Substitutions in a minibinder against a bacterial PBS lyase

Target, PBS lyase: MPKLFRDRTLPALCPFCRAEIPPPAEVEGGQWYDFAAGSCTCGAIFAHDPTARNGGAVFLQALLMAADGDMDRAMGLGEGVDYDVGYVQKYNSELHRLEPNSFGTLYFVRLRAAAGD

Starting binder, the first template: NKDRYVLFLVMSFAKKLRGKTKDRKLTRREKRKALREIEKNPNLSKKEKRFLKKDFKRMVKLFFKILRKQANQ

The two are predicted to dock like this:
């Protein structure tokens, strides 16, 4: 029983605010987006890489979604200036939990507030 | 981080095509150039080159998929 008393899964939490996140889902108008996605109550946008081989494309989708689908706007944003990035690794989409043997990753983008006057 | 490297290549690709996205010769040339840059990168393993080229191609597909959506609106 030693292995069975250990929690082998962990909750999927936002890397920025630690809130529970919704499961990634097919995006509205989703024939334009390849990856399941969602948002956190803190404003972060995330997308799911089920394979560990799509990280750049999934990241671009999350960034583009954060920019309201505007590619020119997305291309003008700077990491560490206009937005922050985060990751949730070992994500199992069937469980919506973290599992050591899972290859899934959730990629997070959170826009910073515009510099205030 | 290898994901940010590919994103940088896609951003460079997109900037070169700005205002010229219907020029198919330029698009093919710039796509080949970016893939060659990945292939020639001495800091990447053979396996990493394979994965990053595939990832770049997916990002380019997403880029044009969104441009088509925007052109239809």
């Amino acid at each position: 029983m030693p292995k069975l008393f250990r929690d082998r899964t962990l909750p999927a939490l936002c890397p920025f605010c630690r809130a529970e996140i919704p499961p990634p889902a097919e995006v509205e108008g989703g024939q334009w987006y390849d990856f399941a996605a969602g948002s956190c109550t803190c404003g972060a946008i995330f997308a799911h890489d089920p394979t560990a081989r799509n990280g750049g494309a999934v990241f671009l989708q999350a960034l583009l979604m954060a920019a309201d689908g505007d590619m020119d706007r997305a291309m003008g944003l700077g990491e560490g200036v206009d937005y922050d990035v985060g990751y949730v690794q070992k994500y199992n989409s069937e469980l919506h939990r973290l599992e050591p043997n899972s290859f899934g990753t959730l990629y997070f983008v959170r826009l910073r507030a515009a510099a205030g006057d | 981080n290898k994901d940010r490297y590919v994103l940088f290549l896609v951003m460079s690709f997109a900037k070169k095509l700005r205002g010229k996205t219907k020029d198919r010769k330029l698009t093919r040339r710039e796509k080949r150039k970016a893939l060659r840059e990945i292939e020639k990168n001495p800091n990447l393993s053979k396996k990493e080159k394979r994965f990053l080229k595939k990832d770049f191609k997916r990002m380019v597909k997403l880029f044009f998929k969104i441009l088509r959506k925007q052109a239809n609106q």

Every structure and every effect on binding described here is a computed prediction, not a measurement.

Mutant 1. The binder changes D to L at position 55 and R to I at position 58. D55 hydrogen-bonds to the backbone of target G56 and A57, and R58 to target N54. The mutant is predicted to bind more loosely than the template. It has no reliable placement, perhaps because neither hydrocarbon side chain can form hydrogen bonds.

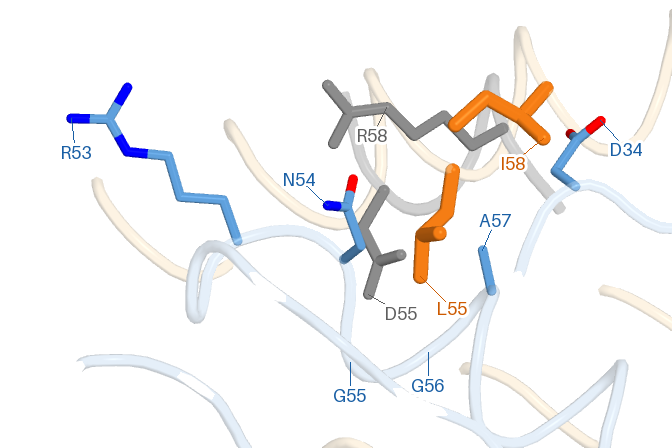
Positions 55 (D to L) and 58 (R to I) overlaid on the template's pose near target N54, G56 and A57, with old side chains gray, new ones orange and target residues blue. Throughout, dashed lines are the polar contacts of just the one model drawn; only those that persist from model to model count as bonds in the text.

Mutant 2. The substitutions are V to I at position 10 and F to Q at position 63. V10 grazes target L60, and F63 rests on target M71. In the model, the pair disfavors binding. The docking is uncertain. A polar amide may suit methionine less well than a ring does, though I10 could also contribute.

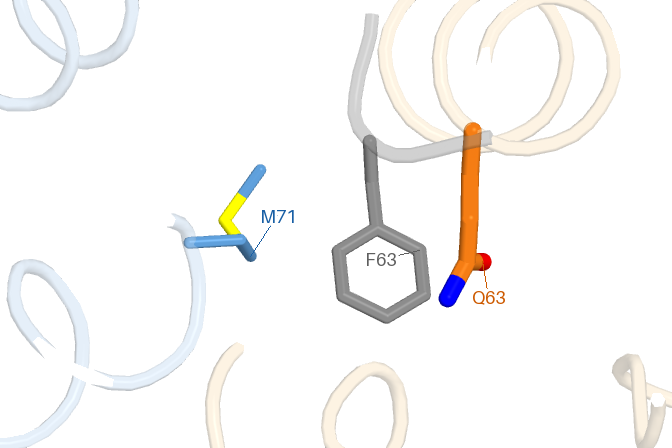
F to Q at position 63, overlaid on the template's pose beside target M71.

Mutant 3. The binder changes L to M at position 62 and K to R at position 65. L62 lies against target L60 and Q61. K65 touches target W32, hydrogen-bonds to the Q31 and W32 backbone, and forms a salt bridge with D34. The predicted effect is much stronger binding, and this mutant becomes the template. M62 keeps the same partners, while R65 retains the links to W32 and D34. Flexible methionine or arginine's broad, flat tip may fit better, but the contacts do not explain so large a gain.

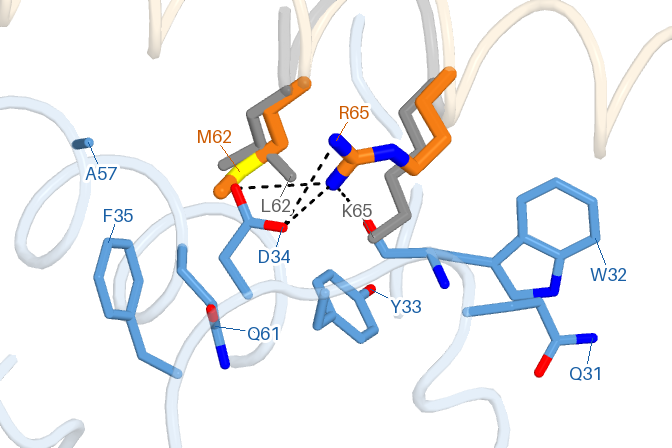
L to M at position 62 and K to R at position 65, with target Q31, W32, D34 and Q61.

Mutant 4. The substitutions are D to N at position 55 and K to D at position 69. D55 binds the target backbone at G56 and A57, and K69 lies on target W32. With both applied, the modelled association weakens sharply. No dependable pose emerges. Either the lost charge at 55 or the short acid facing tryptophan could be responsible.

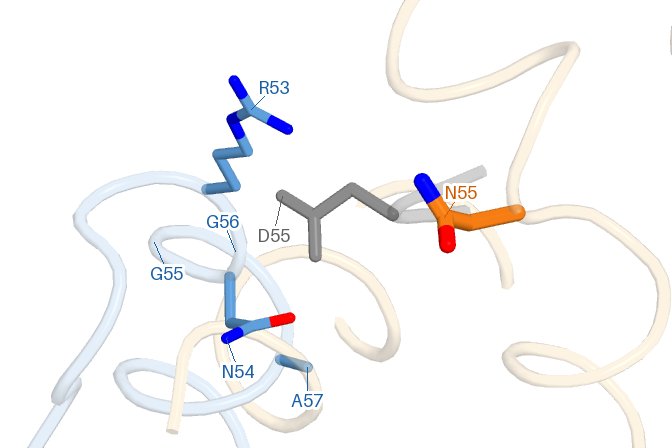
D to N at position 55, overlaid on the template's pose near target G56 and A57.

Mutant 5. The binder changes F to D at position 51 and D to Y at position 55. F51 leans on target R53, and D55 sits against target N54 and G56. Predicted binding is greatly reduced. The binder's placement is unresolved. Tyrosine may be too bulky so near the backbone, and aspartate offers R53 a charge but no flat face.

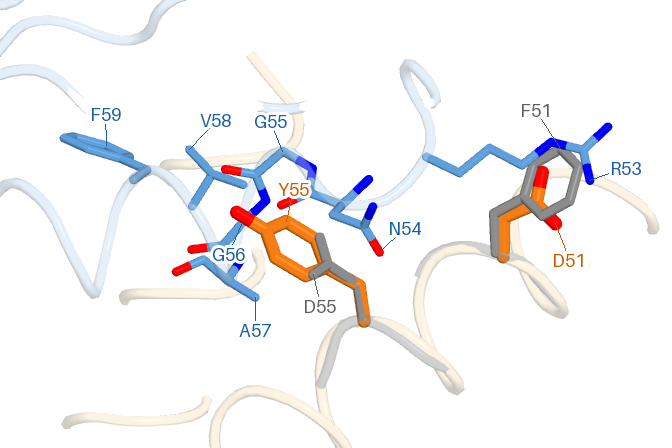
F to D at position 51 and D to Y at position 55, overlaid on the template's pose near target R53 to F59.

Mutant 6. The only substitution is F to R at position 63, where the ring contacts target M71. The mutant is expected to bind far more loosely than the template. The model finds no convincing arrangement. Together with the earlier glutamine, this suggests that M71 prefers a hydrophobic partner to a polar or charged one.

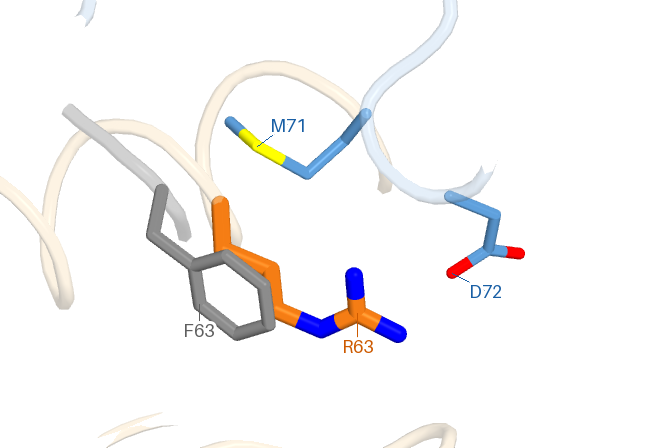
F to R at position 63, overlaid on the template's pose near target M71 and D72.

Mutant 7. The binder changes F to T at position 51 and D to Y at position 55, replacing the ring on target R53 and the acid at target G56 and A57. In the prediction, this strongly disfavors binding. The pose is again uncertain. Y55 is shared with mutant 5, making it a suspect, but both mutants also lack F51.

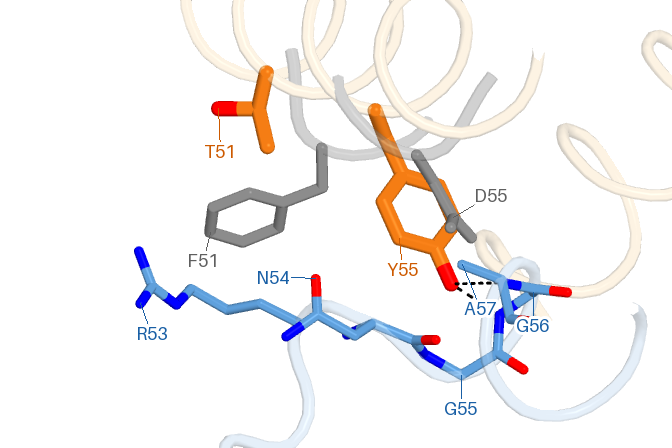
F to T at position 51 and D to Y at position 55, with target R53 to A57.

Mutant 8. The substitution is D to N at position 55 alone, altering the group that hydrogen-bonds to target G56 and A57. The computed effect is much weaker binding. No trustworthy pose remains, although asparagine is nearly the same shape. These target residues lie at the start of a helix, where exposed backbone NH groups typically welcome a negative charge, so D55 probably caps that helix. This substitution could by itself account for mutant 4.

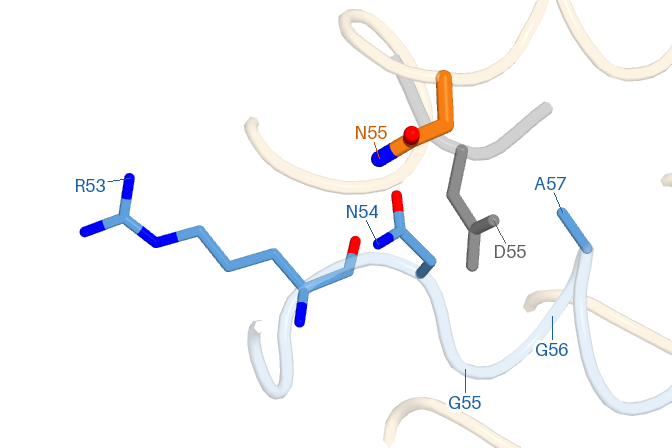
D to N at position 55, overlaid on the template's pose beside target R53 to A57.

Mutant 9. The binder changes A to L at position 14 and D to T at position 55. A14 touches target M75, and D55 meets the helix end at target G56. With these applied, predicted binding falls steeply. The docking is unreliable. Threonine lacks the charge that seems to matter at 55, and any crowding by L14 cannot be judged separately.

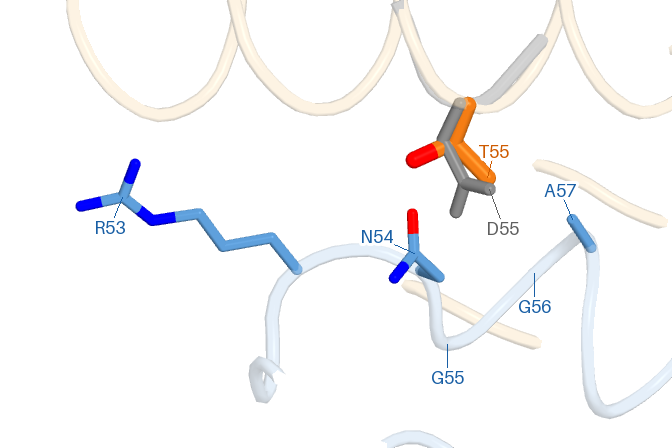
D to T at position 55, overlaid on the template's pose near target N54, G56 and A57.

Mutant 10. The substitutions are R to Y at position 4 and D to E at position 55. R4 forms a salt bridge with target E79 and a hydrogen bond with target Y87, while D55 bonds to the target's G56 and A57 backbone. Modelled binding is reduced, though a pose survives. Y4 trades the polar links for packing on target F59 and V85, and E55 keeps the bond to G56 but not A57. Elsewhere, binder R18 pairs with target D72 and binder M11 leaves target M75. The retained charge may preserve the pose, with glutamate's extra length or the loss of R4 explaining the decline.

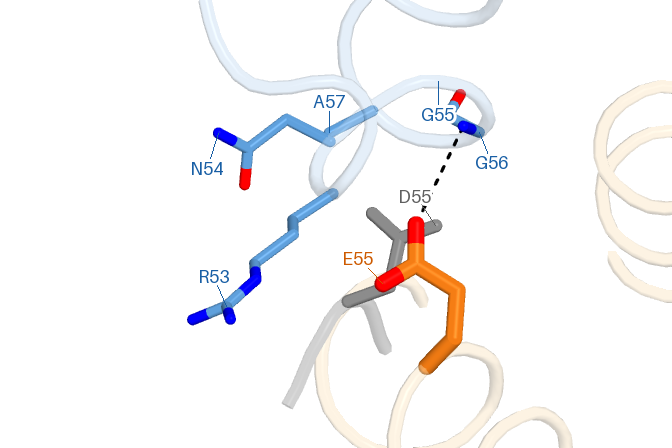
D to E at position 55, with target N54, G56 and A57.

Mutant 11. The binder changes F to Y at position 63 and I to V at position 66. F63 contacts target M71, and I66 touches target W32, Y33, L64 and M71. The mutant is predicted to bind far more tightly and becomes the template. Y63 reaches target M75 as well as M71, while V66 keeps only L64 and M71. Binder A14 loses M75, and binder D3 gains a hydrogen bond to target Y87. A longer aromatic beside a smaller neighbor may settle better against the methionines, but neither substitution is tested alone.

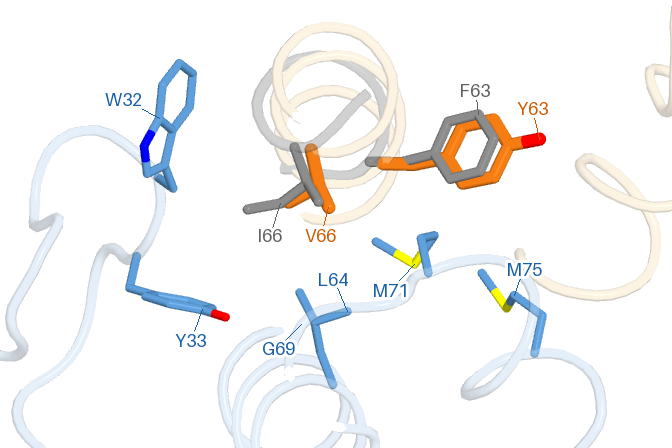
F to Y at position 63 and I to V at position 66, with target W32, Y33, L64, M71 and M75.

Mutant 12. The substitution is K to M at position 69, where lysine lies along target W32. Its predicted influence on binding is neutral, so the template keeps K69. M69 also rests on W32, with some contacts shifting in the binder's first helix. The tryptophan seems to use the side chain's nonpolar length more than its charge.

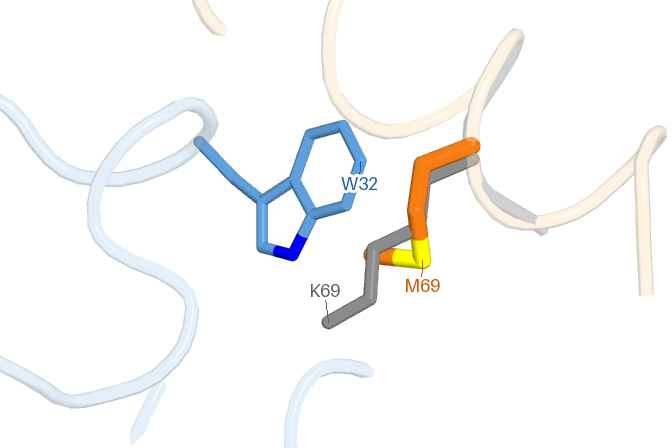
K to M at position 69, beside target W32.

Mutant 13. The binder changes R to Q at position 65 and L to G at position 67. R65 engages target Q31, W32 and D34, while L67 only brushes target M71 and D72. The expected effect is much weaker binding. The model cannot place the binder reliably. Glutamine cannot form the salt bridge to D34, and glycine may destabilize the binder's helix, so either could be the cause.

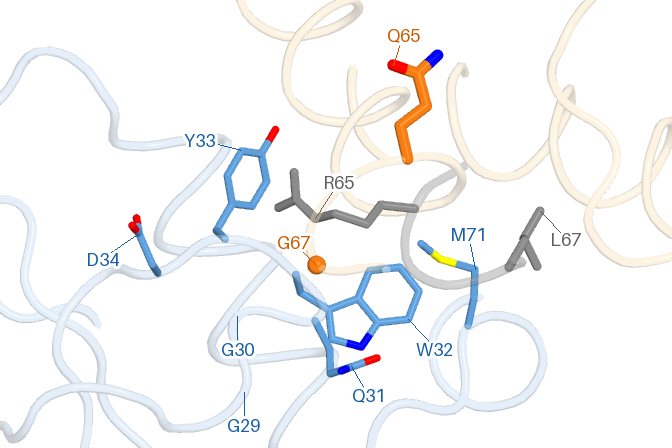
R to Q at position 65 and L to G at position 67, with target Q31, W32, D34 and M71.

Mutant 14. The substitution is D to A at position 3. D3 sits against target G55 and Y107 and hydrogen-bonds to target Y87. With alanine there, predicted binding strengthens, and the mutant becomes the template. A3 gives up the hydrogen bond but keeps G55 and Y107 and adds target F59. Binder L7, A14 and L67 also pick up target L60, M75 and M71, respectively. A methyl group probably suits this aromatic patch better than a charge that must shed water.

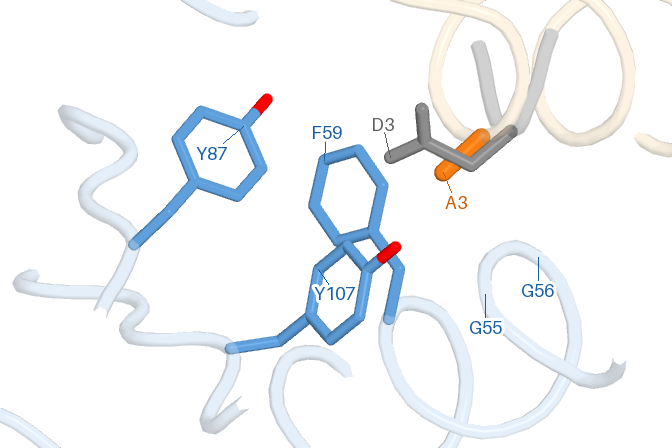
D to A at position 3, with target G55, F59, Y87 and Y107.

Mutant 15. The binder changes K to L at position 69, which contacts target W32. Computed binding is about unchanged, and the template stays. L69 touches target Q31 and W32. Binder V66 and Q70 gain contact with W32 while binder R65 loses it, so gains and losses may cancel.

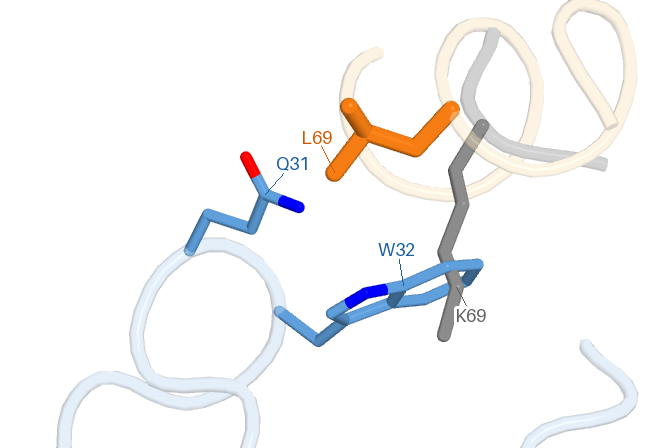
K to L at position 69, with target Q31 and W32.

Mutant 16. The substitution is R to M at position 58. In this template, R58 forms a salt bridge with target D34 and lies against target F35 and A57. The mutant is predicted to bind on par with the template and is not carried forward. M58 keeps the packing without the salt bridge, which may be dispensable because binder R65 also pairs with D34.

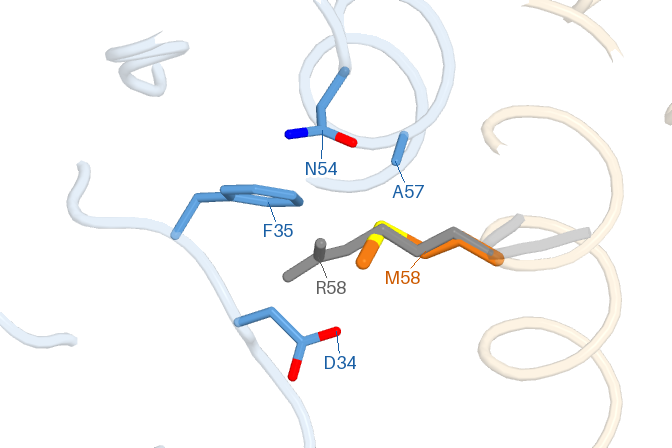
R to M at position 58, with target D34, F35, N54 and A57.

The best design overall is mutant 14, predicted to bind far better than the starting binder, with a confidently modelled interface. It carries D to A at position 3, L to M at 62, F to Y at 63, K to R at 65 and I to V at 66.

Final binder: NKARYVLFLVMSFAKKLRGKTKDRKLTRREKRKALREIEKNPNLSKKEKRFLKKDFKRMVKMYFRVLRKQANQ

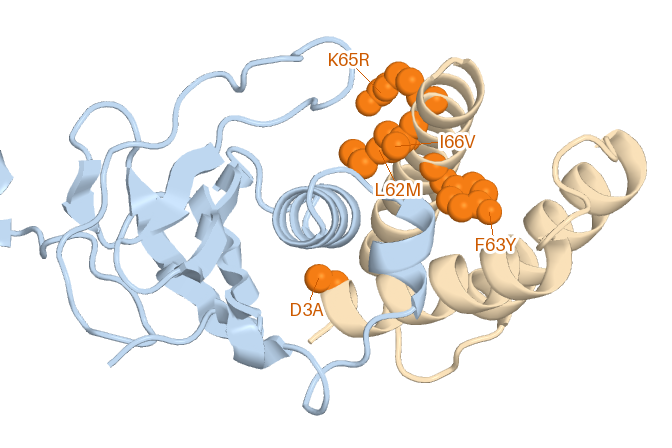
The final complex, with the target pale blue, the binder pale orange and side chains that differ from the start as orange spheres.

The predictions favor a binder that pairs hydrophobic packing with a few well-placed charges. The clearest requirement is aspartate at binder position 55, facing the target backbone at G56 and A57. Every mutant that replaces it fares worse, including the one with asparagine alone.

Along the same binder helix, M59, M62 and V66 cover target L60, L64 and M71. Position 63 favors an aromatic ring against target M71 and M75, and arginine at 65 serves target W32 and D34. The gains from M62 with R65, and from Y63 with V66, are established only as pairs. On the first helix, position 3 favors alanine over aspartate beside target F59 and Y107, R4 pairs with target E79, and small or hydrophobic residues at 7, 10, 11 and 14 meet target F59, L60 and M75.

Position 58 tolerates methionine, and 69 tolerates methionine or leucine, without predicted gain. The predictions argue against replacing D55, putting arginine or glutamine at 63, and combining glutamine at 65 with glycine at 67.